The target, a putative transposase family protein from Gammaproteobacteria: MTKNTRFSPEVRQRAVRMVLESQSEYDSQWATICSIAPKIGCTPETLRVWVRQHERDTGGGDGGLTTAERQRLKELERENRELRRQ

The starting antibody Fv: VH: QVQLVQSGAEVKKPGSSVKVSCKASGGSDSPGWDSWVRQAPGQGLEYLGEVLAILDYVNYNKKFKGRVTITADKSTSTAYMELSSLRSEDTAVYYCARLQRDMYDYGKDDLYWGQGTMVTVSS VL: DVVMTQSPLSLPVTLGQPASISCRSSQSLEDDDGDIQLNWFQQRPGQSPRRLIYKASNRDSGVPDRFSGSGSGTDFTLKISRVEAEDVGVYYCMQDLEDELTFGQGTKLEIK

Structure prediction before any mutation:
Amino acid sequence: MTKNTRFSPEVRQRAVRMVLESQSEYDSQWATICSIAPKIGCTPETLRVWVRQHERDTGGGDGGLTTAERQRLKELERENRELRRQ
Amino acid sequence: QVQLVQSGAEVKKPGSSVKVSCKASGGSDSPGWDSWVRQAPGQGLEYLGEVLAILDYVNYNKKFKGRVTITADKSTSTAYMELSSLRSEDTAVYYCARLQRDMYDYGKDDLYWGQGTMVTVSS
Amino acid sequence: DVVMTQSPLSLPVTLGQPASISCRSSQSLEDDDGDIQLNWFQQRPGQSPRRLIYKASNRDSGVPDRFSGSGSGTDFTLKISRVEAEDVGVYYCMQDLEDELTFGQGTKLEIK
């Protein structure tokens, strides 16, 4: 997760959509990612991360945390640290 | 090697509009971001906005969002910046810049600049 | 808006001597990954700008190693270890942490 202005949440969402909509034109999702990533200006690995996060957020991922779940976990961890300091 | 060639200098009246073009040639078929900045005579650099044509995405500096329109034509590798309701303080050199990913080193990008376009708004 | 403040605004330097330019931001430029979104640009007289440094300390392609960037938080420095005649021009810091990119006022480097 970055705050790089070149890759805003909207840019990432549009990039992921392009991968998912183009997959039938390629032999694999990875091949699709490798074709699209240079056109956006990111690495294939970076685009893969965005695609996998999208799949997690839509219930089709690898069992990792959704974006919402990760944010909530960070909030709870921060709150826990604050309570222990008191 | 990417070259960015901008349209020629313009002299405009207050209240009119100007549209500056930035055509890319050479280099990779994988275009990156096209950004626009300006520089008034003797002054510093000011960001106007940017476009990523492949995704039809545009971001604007809020200061100019109401007056600046940034577009791109993927078929001609040309980006455009239009500034409306021109004022004397809009007199400046307008630059386009392109961030281009190196096809052999994905962790590396290069930033290319157009030659600049002088826009003079005469009162 | 993130305000970028450079000092000095005018920097006369003797050939072969070091030069140092300061840039201060109104807020931290560190992103969530720990990268610092601070860039340095050079503009030679009559030319378009050129990026020298990105992410506070990384030299861009083709930039001589006499140029170095450093800093963290809100305070950043561009150094030229030995100034050459071709280094004459205006230097700008720029933040790209926020969507609305902002530049410092510029530092004019001149040879004494």

The site spans the target's N-terminal loop (Thr2 to Ser8), a helical face (Glu10 to Met18) and the stretch from Pro38 to Pro44. Antibody residues are marked HC or LC for heavy or light chain, numbered sequentially along each chain; unmarked residues belong to the target. At the start, the HC covers the helices and forms a salt bridge from HC Glu50 to Arg6, while the LC meets the N-terminal loop. Every complex here is a model, and every outcome is a prediction drawn from those models rather than a measurement.

Each mutant is built on the incumbent, the best design so far. What does HC I54L do?

Result: Predicted affinity is about the same, and the starting design stays. Leucine lies against Met18 and Lys39 just as isoleucine does, suggesting that either branching pattern fits.

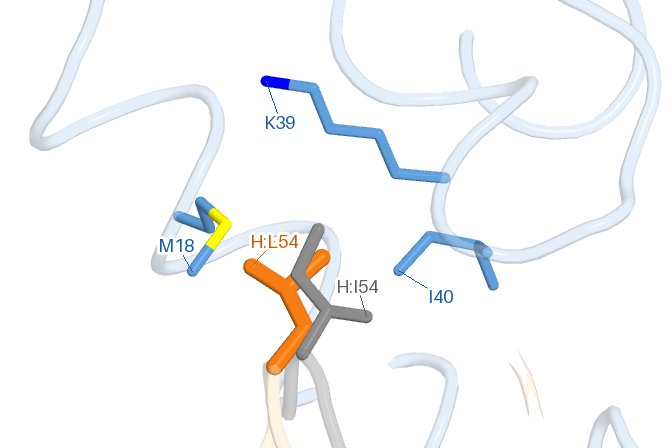
HC I54L beside Met18, Lys39 and Ile40, with the old side chain gray, the new one orange and the target's residues blue. The close-ups each come from a single predicted structure, whose polar contacts are dashed; the discussion ignores those that don't recur across predictions.

What about HC W33Q, in CDR-H1?

Result: The substitution is computed to be neutral and is not kept. Glutamine gives up tryptophan's packing against Arg6 and Val11, and the pose shifts, bringing HC Arg101 against Phe7. That contact may offset some of the loss.

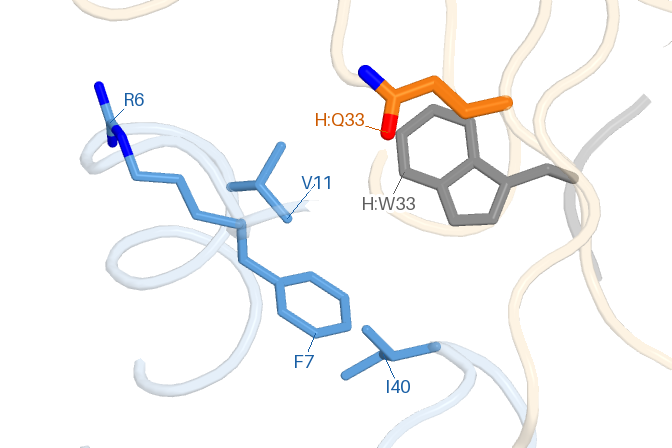
HC W33Q with Arg6, Phe7, Val11 and Ile40.

How do HC R101M, Y106F and D109T fare with LC E98G?

Result: Predicted affinity is far higher, and this mutant becomes the incumbent. HC Met101 loses arginine's hydrogen bond to the Gly41 backbone but extends its packing beyond Gly41 and Cys42 to Pro38 and Thr43. A flexible, nonpolar chain plausibly suits this uncharged patch. HC Phe106 keeps Pro44 and releases Thr43, while HC position 109 has no steady contact either way.

LC Gly98 hydrogen-bonds through its backbone to Thr5, which glutamate only grazed. Nearby, HC Ser35 gains a hydrogen bond to Arg6, and HC Glu50 now packs against that arginine. The substitutions arrive together, so none can claim the gain alone.

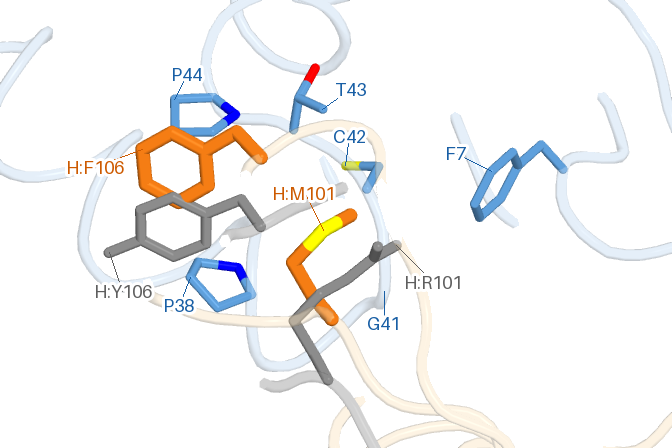
HC R101M and Y106F with Pro38, Gly41, Cys42, Thr43 and Pro44.

Does lengthening an acidic side chain with LC D99E matter?

Result: Predicted affinity hardly moves, so the incumbent stands. Aspartate skims Lys3 and Thr5, and glutamate skims only Thr5; neither engages the target closely.

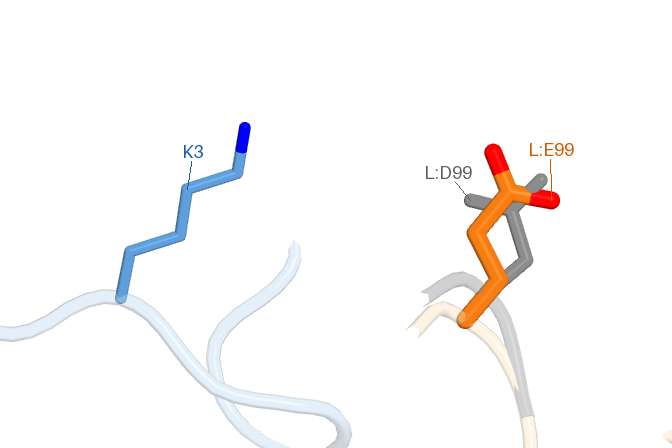
LC D99E near Lys3.

What follows from HC D56N and L99I plus LC D33N and D35Y?

Result: The combination is computed to be unfavorable and is dropped. HC Ile99 loses leucine's contact with Arg6, though LC Leu101 gains one, and LC Gln37 leaves Asn4. HC Asn56 preserves the backbone bond to Arg14, and neither substituted LC position steadily touches the target. These contacts reveal no clear cause.

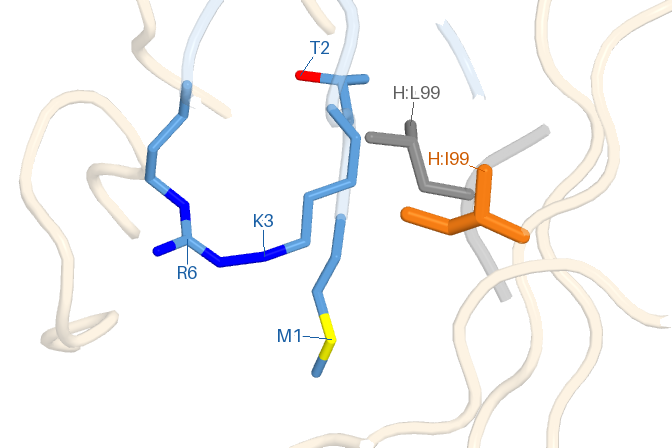
HC L99I with Met1, Thr2, Lys3 and Arg6.

And HC S35Q and L55M with LC D31T and Q37E?

Result: Predicted affinity is far lower, and the incumbent remains. HC Met55 covers much the same helical surface as leucine, and the LC gains hydrogen bonds to Thr2, Asn4 and Thr5. However, the longer HC Gln35 loses serine's bond to Arg6, HC Glu50 stops packing there, and HC Asp56 releases Arg14. The HC losses may outweigh the LC gains.

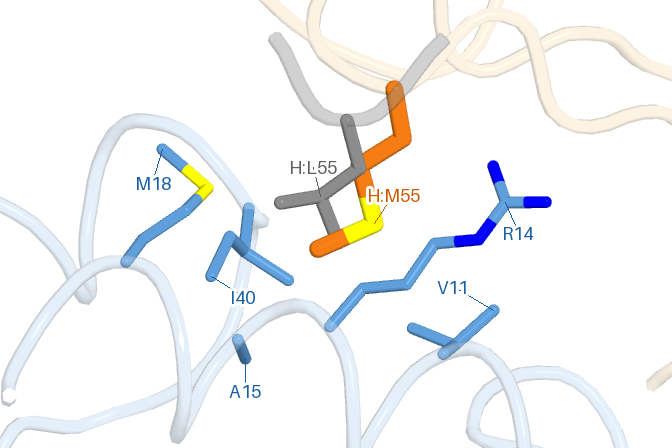
HC L55M among Val11, Arg14, Ala15, Met18 and Ile40.

What happens when HC P31S replaces a proline in CDR-H1?

Result: Predicted affinity is higher, making this the new incumbent. Serine still rests against Lys39 and adds a hydrogen bond to its backbone. Proline has neither a hydroxyl nor an amide hydrogen to donate, so the new bond is a likely reason.

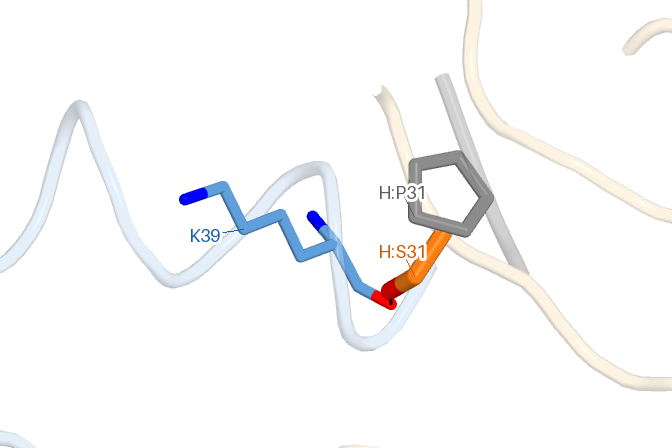
HC P31S beside Lys39.

How does the smaller side chain of LC L97V do in CDR-L3?

Result: It is computed to be neutral, and leucine stays. Valine retains both the packing against Lys3 and the backbone bond to Thr5, so a shorter nonpolar group seems sufficient.

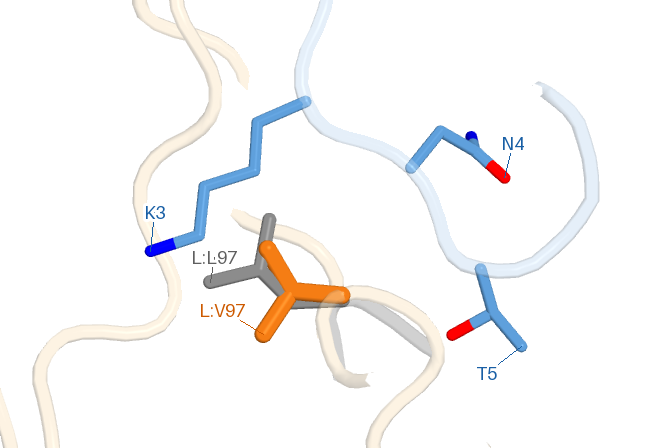
LC L97V with Lys3, Asn4 and Thr5.

What does a negative charge in CDR-H3, HC M103E, bring?

Result: Predicted affinity is essentially unchanged, as is the incumbent. Methionine only brushes Pro38 and glutamate finds no steady partner, so little appears to be at stake here.

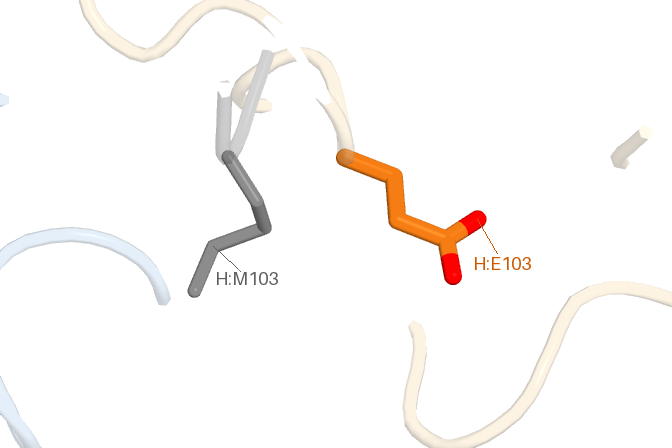
HC M103E, with the old binder laid onto the new pose and no target residue near enough to draw.

What if HC I54L and M101Y join LC G98A and D99S?

Result: This mutant is computed to be strongly unfavorable and is discarded. HC Tyr101 keeps Pro38 and Gly41 but loses Cys42. LC Ala98 loses the backbone bond to Thr5, although LC Ser99 makes one, and HC Ser35 lets go of Arg6. Since HC I54L is neutral alone, added bulk at HC 101 or LC 98 is a reasonable suspect.

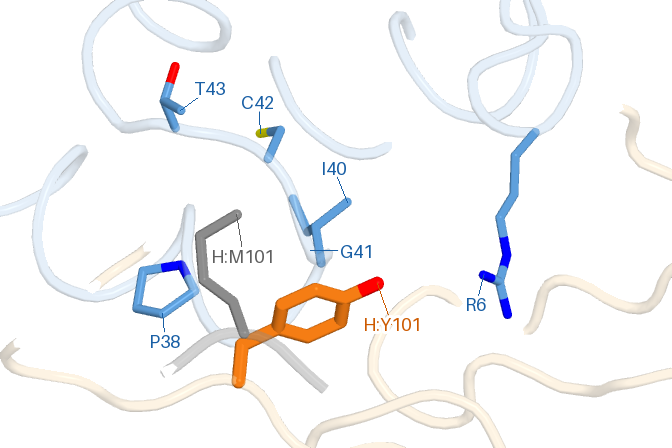
HC M101Y with Pro38, Gly41, Cys42 and neighboring target residues.

Where do HC W33F and L55I lead alongside LC D32L and D96F?

Result: Predicted affinity is much lower, so none is carried forward. HC Phe33 lacks tryptophan's ring NH and loses the bond to the Ile40 backbone. HC Ile55 no longer reaches Ala15 or Met18. LC Leu32 leaves Lys3, and LC Phe96 trades hydrogen bonding with Thr5 for packing against Arg6. The cost may be spread across both chains.

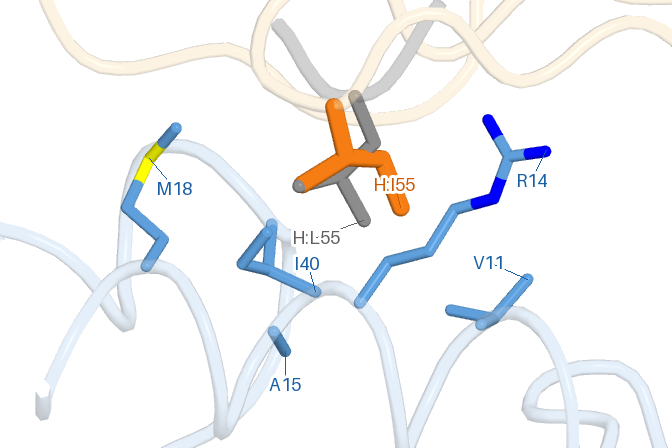
HC L55I with Val11, Arg14, Ala15, Met18 and Ile40.

How about HC Y57E and F106L with LC D31Y and E100K?

Result: The set is computed to be highly unfavorable, and the incumbent holds. There, HC Tyr57 bonds to Ser8 and lies against Glu10 and Val11, while HC Phe106 covers Pro38 and Pro44. The mutant cannot be placed reliably on the target, so blaming the loss of these rings remains a guess.

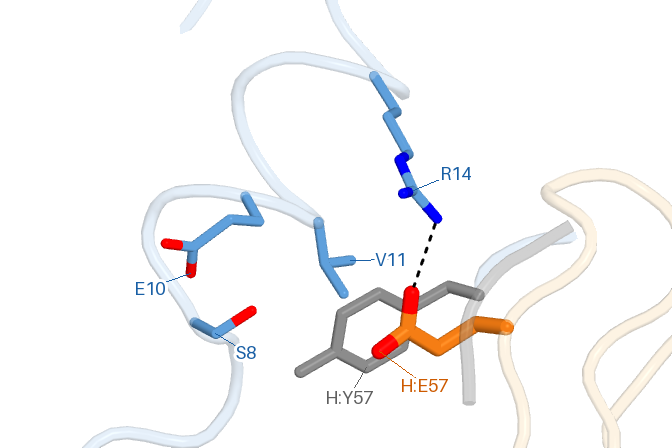
HC Y57E with Ser8, Glu10, Val11 and Arg14.

What comes of HC I54L and M101I with LC D96H and L97V?

Result: Predicted affinity is lower, and the mutant is set aside. HC Ile101 misses Cys42, and in a shifted pose LC His96 and LC Val97 lose their positions' bonds to Thr5 while CDR-L1 bonds to Asn4. HC I54L and LC L97V are each neutral alone, which points tentatively to the other two substitutions.

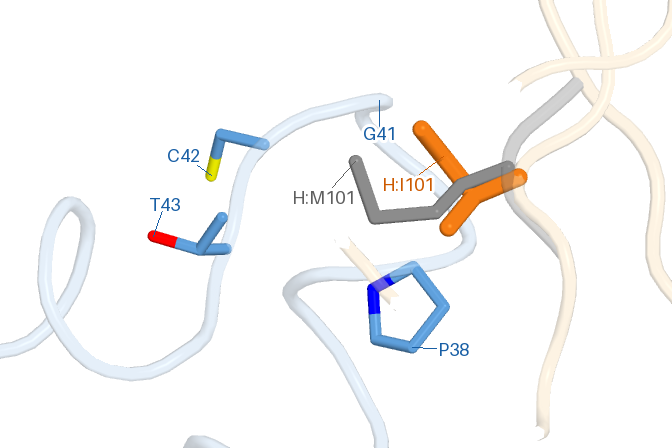
HC M101I with Pro38, Gly41, Cys42 and Thr43.

What is the effect of HC W33Y, L55D, Y57T and M101N together?

Result: Predicted affinity is far lower, leaving the incumbent in place. No dependable pose emerges, so the new contacts are unknown. The old side chains cover largely nonpolar surface, including Val11, Met18, Pro38 and Ile40, which smaller, more polar replacements would probably match poorly.

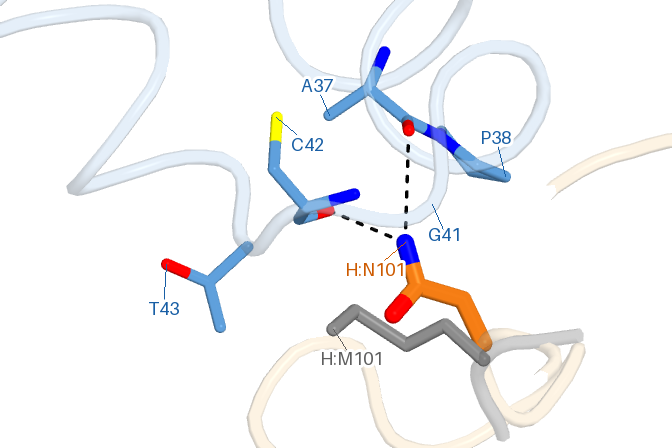
HC M101N with Ala37, Pro38, Gly41, Cys42 and Thr43.

What does HC L99K do by putting a positive charge near Arg6?

Result: Predicted affinity stays about level, and leucine is retained. Lysine makes no steady contact, and the shifted pose costs Arg6 its packing with HC Trp33 and HC Glu50 and its bond to HC Ser35. New LC contacts with Asn4, Thr5 and Arg6 may compensate.

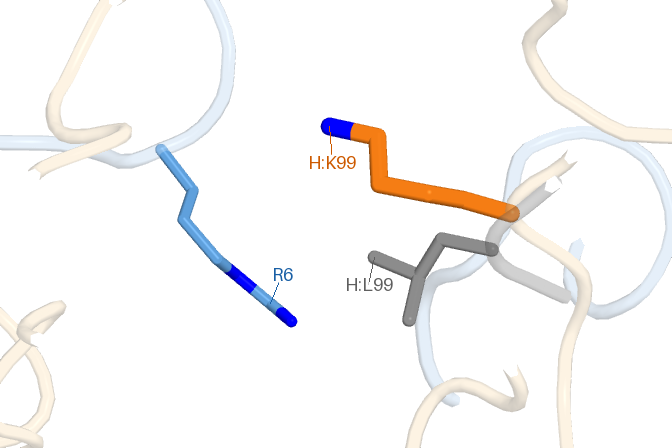
HC L99K near Arg6.

How does HC Y57E fare with LC D32V, D96N and L97N?

Result: The mutant is computed to be very unfavorable and is not adopted. HC Glu57 gains a salt bridge to Arg14 but loses Ser8 and Glu10. The pose shifts, and the substituted LC residues give up Lys3 packing and hydrogen bonds to Thr5. The salt bridge apparently cannot repay those losses.

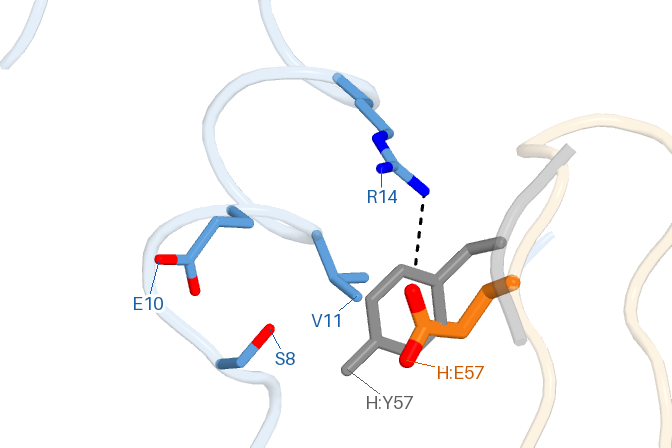
HC Y57E beside Ser8, Glu10, Val11 and Arg14.

What about HC S31E and M101H with LC G98L and L101D?

Result: Predicted affinity is lower, so the incumbent continues. HC Glu31 loses the bond to the Lys39 backbone, and HC His101 keeps only Gly41. LC Leu98 and LC Asp101 surrender, respectively, a backbone bond and packing at Thr5. The pose also moves, and any of these changes could contribute.

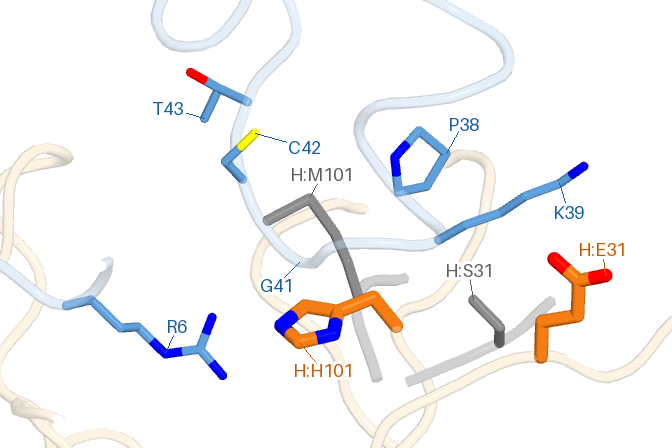
HC M101H and S31E with Pro38, Lys39, Gly41, Cys42 and nearby target residues.

What does LC L97N do on its own?

Result: It is computed to be unfavorable, and leucine stays. Asparagine loses the Lys3 packing and the backbone bond to Thr5, merely grazing Arg6 in a shifted pose. Since valine is tolerated, this position seems to favor a nonpolar side chain, perhaps to lie along the hydrocarbon part of Lys3.

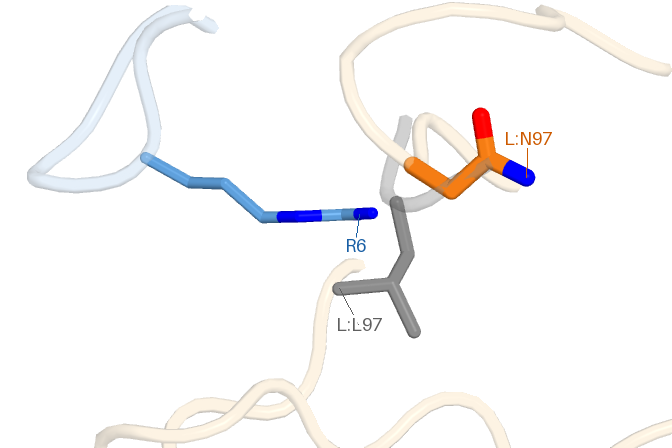
LC L97N near Arg6, with the old binder laid onto the new pose.

The best design carries HC P31S, R101M, Y106F and D109T with LC E98G. Its predicted affinity is far higher than the starting design's, and its interface is modeled with confidence.

Its sequence: VH: QVQLVQSGAEVKKPGSSVKVSCKASGGSDSSGWDSWVRQAPGQGLEYLGEVLAILDYVNYNKKFKGRVTITADKSTSTAYMELSSLRSEDTAVYYCARLQMDMYDFGKTDLYWGQGTMVTVSS VL: DVVMTQSPLSLPVTLGQPASISCRSSQSLEDDDGDIQLNWFQQRPGQSPRRLIYKASNRDSGVPDRFSGSGSGTDFTLKISRVEAEDVGVYYCMQDLGDELTFGQGTKLEIK

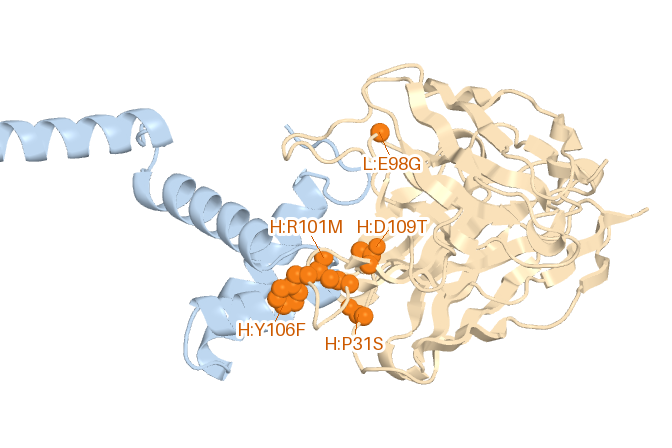
The whole final complex, with the target pale blue, the binder pale orange and side chains that differ from the start as orange spheres.

On this target, the predictions favor nonpolar cover for the helices and the loop around Gly41. That means HC Leu55 against Ala15, Met18 and Ile40, isoleucine or leucine at HC 54, HC Tyr57 over Val11 with a bond to Ser8, flexible HC Met101 across Pro38, Gly41 and Cys42, and HC Phe106 against the prolines. At Lys39 they favor a small hydrogen-bonding residue, HC Ser31, the only gain traced to a single substitution.

Along the N-terminal loop, the favored design surrounds Arg6 with acidic HC Glu50, small HC Ser35 and aromatic HC Trp33, though some of those contacts can be traded at little predicted cost. Thr5 is held by the backbone of LC Asp96, LC Leu97 and LC Gly98, with valine also acceptable at LC 97.

The predictions argue directly against asparagine at LC 97. They also caution against rings, branching or short polar groups at HC 101, charge at HC 55 or 57, bulk at LC 98 and replacing LC Asp96, but those warnings are less certain because each comes from mutants with several substitutions.